The surface this antibody covered was a loop and its flanking helices on a DUF3263 domain-containing protein from Rhodococcus, a patch mixing aromatic and charged side chains.

The target sequence was: MPDIDHSMITFAKRWSPYGGGDEYILPEFGITPMLFYQRLHTTLERKFVEGLDLTTRLSLREFCARKLARNTVRVE

The starting Fv was: VH: EVQLVESGGGLVQPGGSLRLSCAASGFTSSNPASHWVRQAPGKGLEWVAYINPNAGTIYYADSVKGRFTISADTSKNTAYLQMNSLRAEDTAVYYCARPNPKNMSPALAYWGQGTLVTVSS VL: DIQMTQSPSSLSASVGDRVTITCRASQSIDDELAWYQQKPGKAPKLLIYSTDSLQSGVPSRFSGSRSGTDFTLTISSLQPEDFATYYCQQYGAMPLTFGQGTKVEIK

Predicted complex (target, then binder):
């Protein structure tokens, strides 16, 4: 059984080409999309992930950052 | 019961336009993320376009970029494919398709019956 | 783009035979591979997703497997209702791509 970080990475790899699977995050992980992307972004910044090449890791980090920025953009 | 129903196919001359619709029912999600897949007579399957309106994500196959526009009306749970500058090679049955959320997979579990587009001079 | 090379293009087999169809991806797609069955005049039907996960309602005689970028659909004991065309499809990267199809005919 993979740990929670591996499950979140697998999910993000699967859905990021599709713009994310945001509507599935709460049912499958029990957390909000915002919290999901916060945790995933932190994980991808701070530690080696077995079986994840550098290109994919950087792409997923950027995807998480874009998701997080969309939820924090100030209206002017 | 989950259903996808395509409409809008027909006969059109080269250079003409058609608009296809894919009406979905029985889905519990308000997200009408949808694919279009086509099949020329006697040929294999070709993916055409994808939209996820909630994420603002759209992709097209190279063969249709600039000529086809995919869109969605989330209030009607309906996706559309606007096809302009049609060519003979666009002749095909057009299917709309969606994943099943319960599978946790983008694989296309739901398909409509298809609508035939014939482009003939 | 990721090319999916499917083989054979057609085959003939008898009821009860074990049938295998293969599909090779031109680059890594992890396990993000689906198999579809299509009968004449009908929409494709999902059989297998994620390489080896059986879609609900699909008989257990269908199975999938993988070795690297080589994927296999197996029908363990061919039934009369299994003559159809089968397609593999990768869904790991845009654009989505299908194999060319394999027509299975009953001998």
């Amino acid at each position: 059984m993979p740990d929670i970080d591996h499950s979140m990475i697998t999910f993000a790899k699967r859905w990021s080409p599709y713009g994310g699977g945001d509507e599935y995050i709460l049912p499958e992980f029990g957390i909000t999309p915002m919290l999901f992307y916060q945790r995933l972004h932190t994980t991808l910044e701070r530690k080696f992930v077995e079986g994840l090449d550098l290109t994919t890791r950087l792409s997923l980090r950027e995807f998480c950052a874009r998701k997080l920025a969309r939820n924090t953009v100030r209206v002017e | 019961e989950v259903q996808l129903v395509e409409s809008g196919g027909g006969l059109v001359q080269p250079g003409g336009s058609l608009r296809l619709s894919c009406a979905a029912s029985g889905f519990t999600s308000s997200n009408p993320a949808s694919h279009w897949v086509r099949q020329a007579p006697g040929k294999g399957l070709e993916w055409v376009a994808y939209i996820n309106p909630n994420a603002g994500t759209i992709y097209y196959a190279d063969s249709v970029k600039g000529r086809f526009t995919i869109s969605a009306d989330t209030s009607k749970n309906t996706a559309y494919l606007q096809m302009n500058s049609l060519r003979a090679e666009d002749t095909a049955v057009y299917y709309c398709a969606r994943p099943n959320p319960k599978n946790m997979s983008p694989a296309l579990a739901y398909w409509g019956q298809g609508t035939l587009v014939t482009v003939s001079s | 783009d990721i090319q999916m090379t499917q083989s054979p293009s057609s085959l003939s087999a008898s009821v009860g035979d074990r049938v295998t169809i293969t599909c090779r991806a031109s680059q890594s797609i992890d396990d993000e591979l689906a198999w579809y069955q299509q009968k004449p005049g009908k929409a494709p039907k999902l059989l297998i997703y994620s390489t080896d996960s059986l879609q609900s309602g699909v008989p257990s005689r269908f199975s999938g497997s993988r070795s690297g970028t080589d994927f296999t659909l197996t029908i363990s004991s061919l039934q009369p209702e299994d003559f159809a065309t089968y397609y593999c499809q990768q869904y790991g990267a845009m654009p989505l791509t299908f194999g060319q199809g394999t027509k299975v005919e009953i001998k």

H: and L: mark the antibody's heavy and light chains, each numbered sequentially, and unprefixed residues belong to the target. All structures and all gains or losses in binding were computed, with no experiment to confirm them.

At the start, both chains surrounded Y18 in the target's loop, while H:N31 hydrogen-bonded to E23 and L:D30 paired with K13. Each variant was compared with its parent, the best design up to that point.

We began with H:P106Y, which was predicted to bind worse. The proline, in CDR-H3, had rested against R14, W15 and Y18, whereas the tyrosine variant could not be placed reliably. A compact ring that also stiffened the loop may have been hard to replace with a large aromatic.

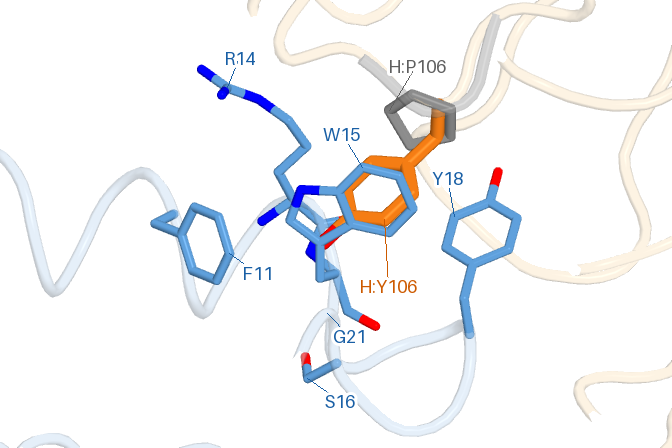
H:P106Y overlaid on the parent's pose near R14, W15 and Y18, with the old side chain gray, the new one orange and target residues blue. The close-ups each come from a single predicted structure, whose polar contacts are dashed; the text counts only contacts that most of the models share.

L:L96Y was expected to be a far weaker binder. This CDR-L3 leucine had only grazed Y18, and with tyrosine the model found no convincing complex. Light contact evidently did not guarantee room for a bigger ring.

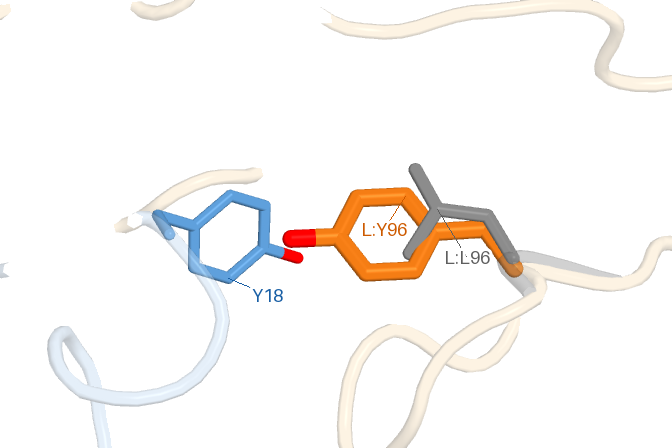
L:L96Y overlaid on the parent's pose beside Y18.

H:S105T left predicted binding about level. The CDR-H3 serine had brushed W15; threonine leaned on R14, and L:L96 settled against Y18. Those extra contacts brought no clear benefit, so we kept the parent.

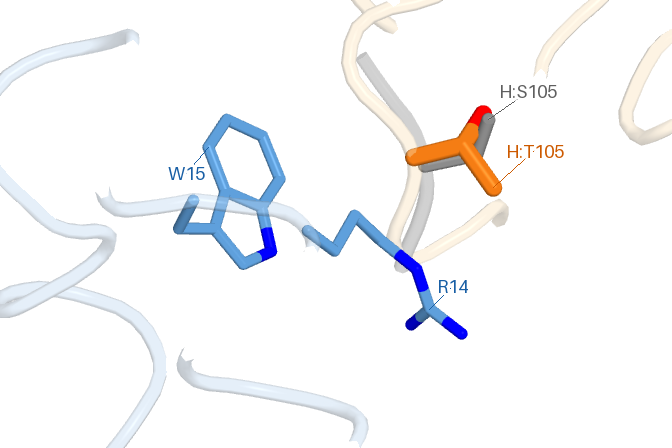
H:S105T with R14 and W15.

For L:Y91T, the predicted effect was positive. This CDR-L3 position hydrogen-bonded to Y18 through its backbone, and threonine preserved that bond. Elsewhere, L:D31 and L:E32 gained salt bridges to R14 and L:L96 packed against Y18, although H:N52 lost its bond to the Y18 backbone. Removing the bulky ring plausibly let the light chain sit closer. This variant became the parent.

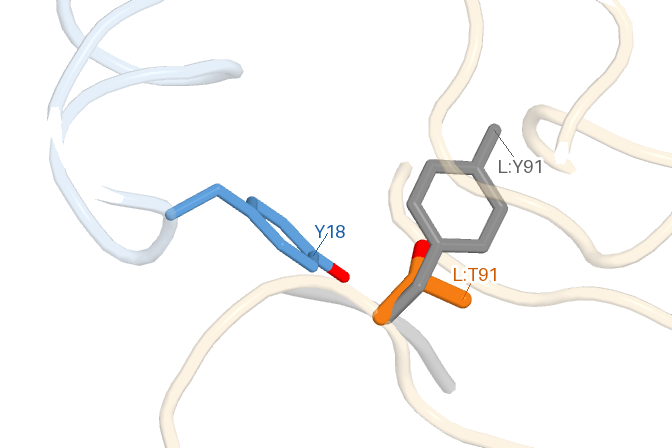
L:Y91T beside Y18.

L:D30L was predicted to bind far worse. The CDR-L1 aspartate had formed a salt bridge with K13, and the leucine variant had no dependable binding geometry. Leucine could offer nothing to a lysine's charge, suggesting that this pair helped anchor the light chain.

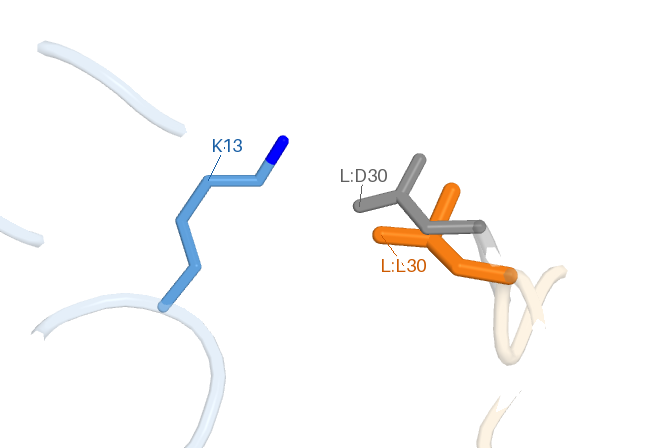
L:D30L beside K13.

With H:S105A, the prediction hardly moved. Serine and alanine both just skimmed R14 and W15, so the hydroxyl appeared dispensable. The parent stayed.

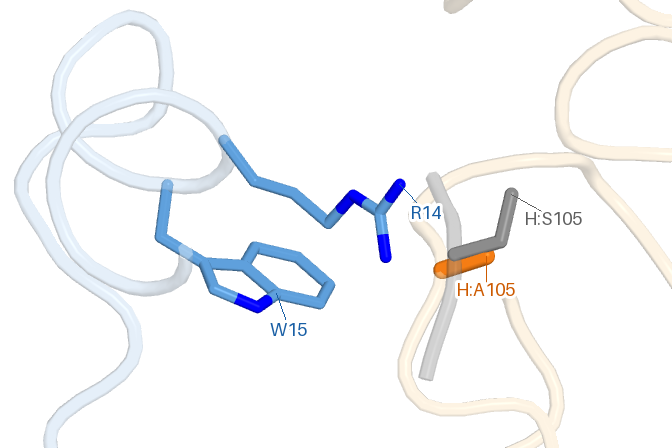
H:S105A with R14 and W15.

L:A93L scored about the same as the parent and was set aside. Alanine in CDR-L3 had made glancing contact with P17, and leucine made no consistent contact with the target. The added hydrophobic bulk apparently found nothing to bury itself against.

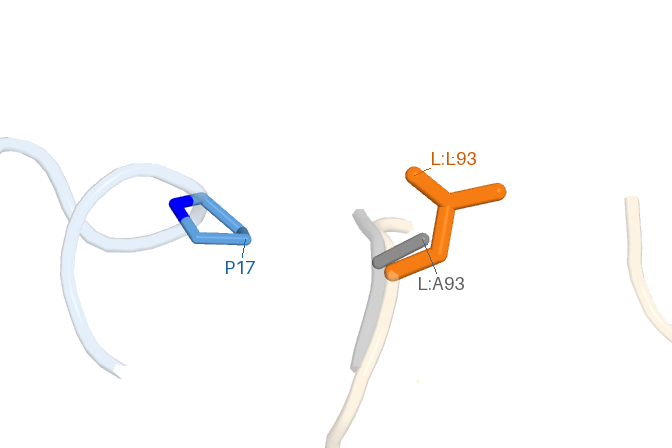
L:A93L near P17.

H:S30L also made little predicted difference and was not retained. The CDR-H1 serine had been at the edge of E23's reach, while leucine held no lasting contact. The position seemed peripheral.

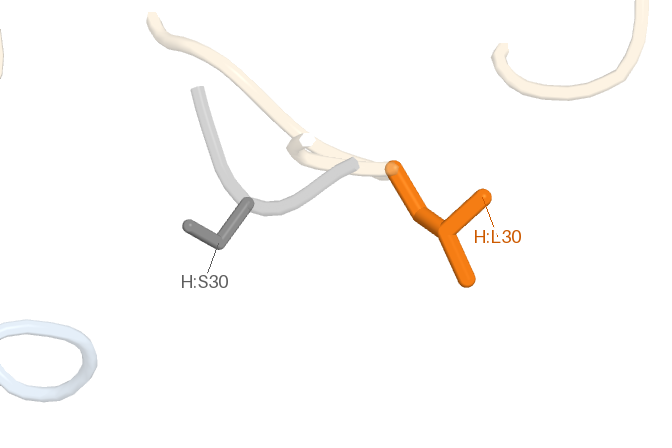
H:S30L with the parent overlaid on the variant's pose and no target residue near enough to draw.

H:P99I was expected to be a stronger binder. Here in CDR-H3, proline had made no regular contact with the target, but isoleucine reached both W15 and Y24. L:E32 also gained packing against R14. A branched hydrocarbon suited those two aromatic rings and probably filled space left unused. We carried it forward alongside L:Y91T.

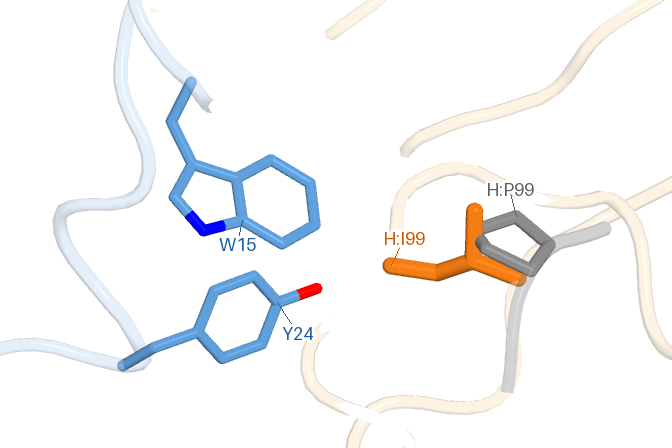
H:P99I with W15 and Y24.

The predicted effect of H:M104D was roughly neutral. This CDR-H3 methionine had lain against F11, Y24 and E28, with its backbone hydrogen-bonded to R14. Aspartate kept that bond and added a salt bridge to R14, but gave up the packing and put a negative charge near E28. The L:D31 bridge to R14 disappeared, as did packing of L:E32 on R14 and H:T57 on Y18. Gains and losses seemed to cancel, and methionine remained.

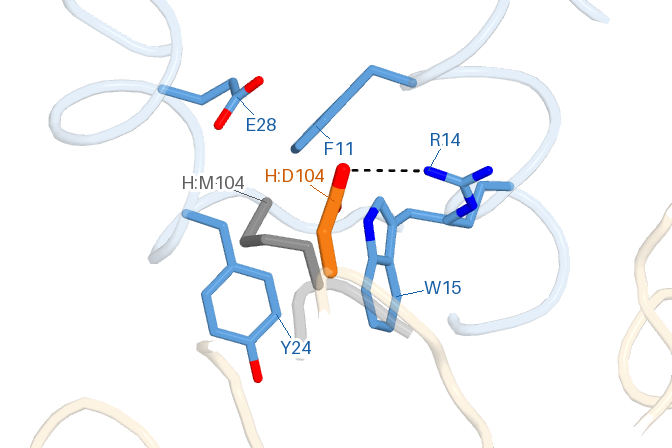
H:M104D among F11, R14, W15, Y24 and E28.

H:S105I was inferior by the score. Serine had brushed W15, and isoleucine only skimmed R14 and W15. Nearby, H:P101 lost its packing on Y24 and H:M104 its backbone bond to R14, while H:Y59 replaced H:T57 against Y18. Since alanine and threonine had been tolerated in earlier parents, the larger side chain may have pushed the loop out of place.

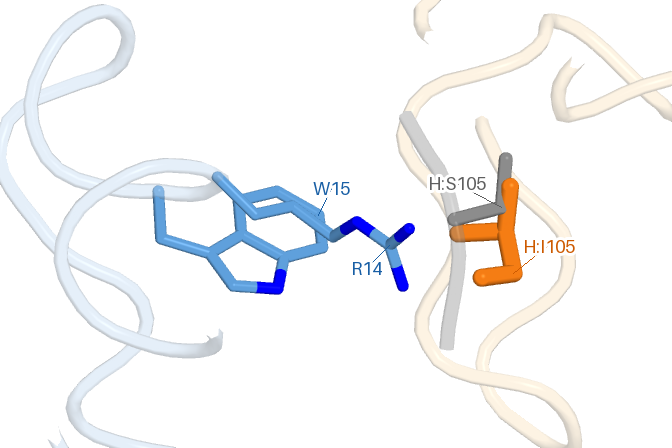
H:S105I with R14 and W15.

L:E32H was predicted to bind worse. The CDR-L1 glutamate had both packed against R14 and paired with its charge; histidine kept only the packing. The neighboring L:D31 bridge to R14 went too, along with the contact between H:M104 and F11. Touching the arginine without a negative charge appeared insufficient.

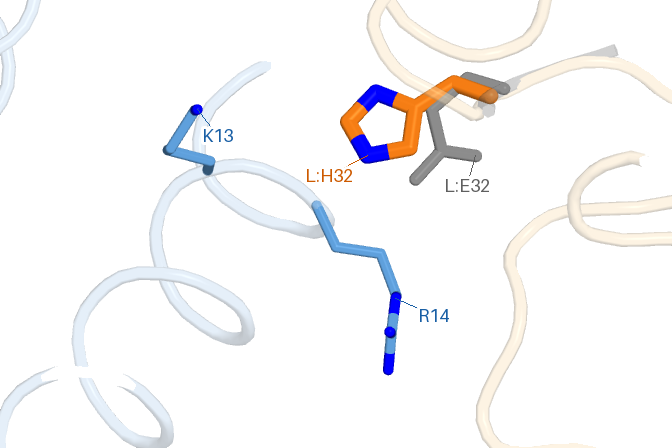
L:E32H with K13 and R14.

For L:E32G, the predicted effect was negative as well. Glycine surrendered both the packing and the salt bridge to R14, and H:T57 traded packing on Y18 for a hydrogen bond to its backbone. Both replacements had removed the carboxylate, pointing to charge as the likely requirement. Glutamate stayed.

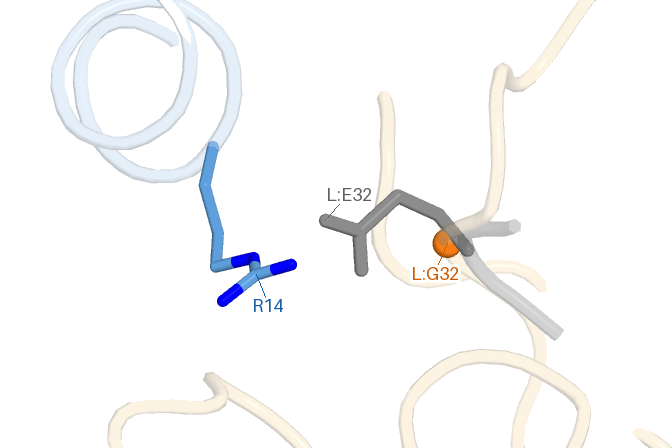
L:E32G beside R14.

H:M104K was superior by the score. Lysine retained the backbone bond to R14 and formed a salt bridge with E28, at the cost of methionine's packing on F11, Y24 and E28 and of H:T57's on Y18. Aspartate had brought a like charge to E28, whereas lysine brought a complementary one, which plausibly explained their different outcomes. It joined the two changes already retained.

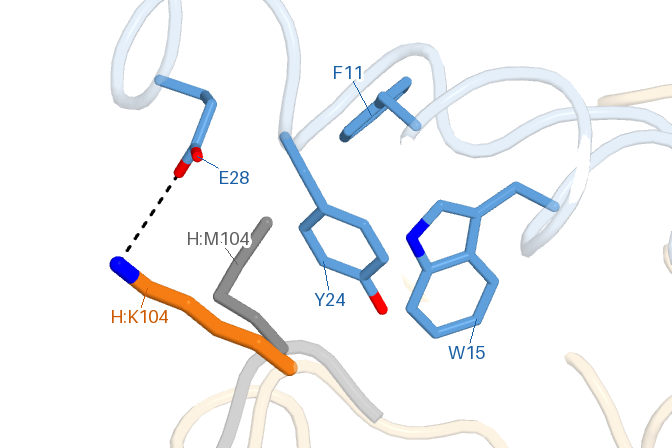
H:M104K among F11, W15, Y24 and E28.

H:Y59R was expected to bind about as well as its parent. At this CDR-H2 position, tyrosine and arginine alike made only faint contact with P17. H:T57 recovered its packing on Y18, but with no clear advantage, and we kept tyrosine.

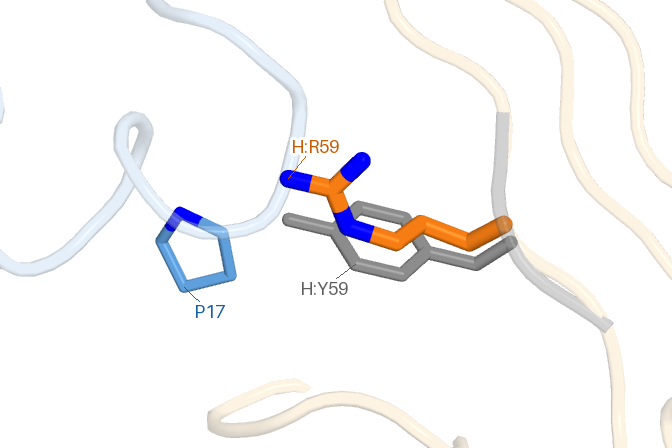
H:Y59R near P17.

The best design was therefore L:Y91T + H:P99I + H:M104K. It was predicted to bind far better than the starting antibody, although confidence in its modelled interface was only moderate.

Its sequence was: VH: EVQLVESGGGLVQPGGSLRLSCAASGFTSSNPASHWVRQAPGKGLEWVAYINPNAGTIYYADSVKGRFTISADTSKNTAYLQMNSLRAEDTAVYYCARINPKNKSPALAYWGQGTLVTVSS VL: DIQMTQSPSSLSASVGDRVTITCRASQSIDDELAWYQQKPGKAPKLLIYSTDSLQSGVPSRFSGSRSGTDFTLTISSLQPEDFATYYCQQTGAMPLTFGQGTKVEIK

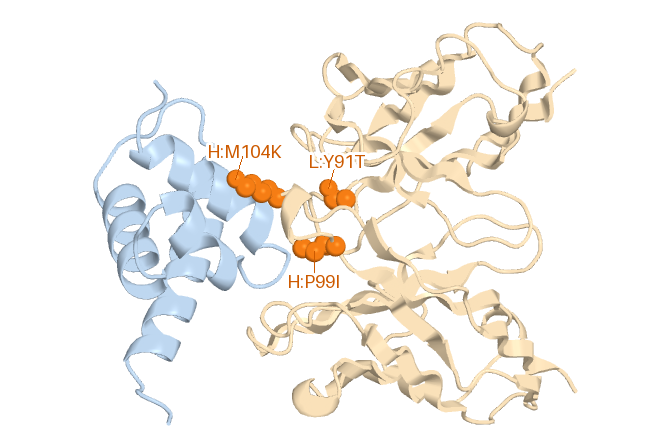
The final complex, with the target pale blue, the binder pale orange and the side chains changed from the start as orange spheres.

So what did this target want from a binder? The predictions favored a close enclosure around Y18. In the final model, H:H35, H:Y50, H:P106, L:M94 and L:L96 packed against it, H:Y50 and H:N52 hydrogen-bonded to its backbone, and the backbone of L:T91 supplied another bond. Alongside, H:A55 and H:T57 covered G19, and the H:A55 backbone bonded to R70. Several of these positions were never varied, so their individual importance remained untested. Those that were varied around Y18 favored compact side chains: threonine at L:91, leucine at L:96 and proline at H:106, each preferred to tyrosine.

Beyond that enclosure, the predictions favored an aliphatic side chain at H:99 against W15 and Y24, with H:P101 also resting on Y24. They favored matched charges too: acids at L:30 for K13 and at L:32 for R14, supported by L:D31, and a lysine at H:104 for E28. Changes at the fringe, at H:30, H:59 and L:93, offered little. What the predictions argued against was removing the acid at L:30 or L:32, crowding Y18 with large rings, or putting a residue as bulky as isoleucine at H:105.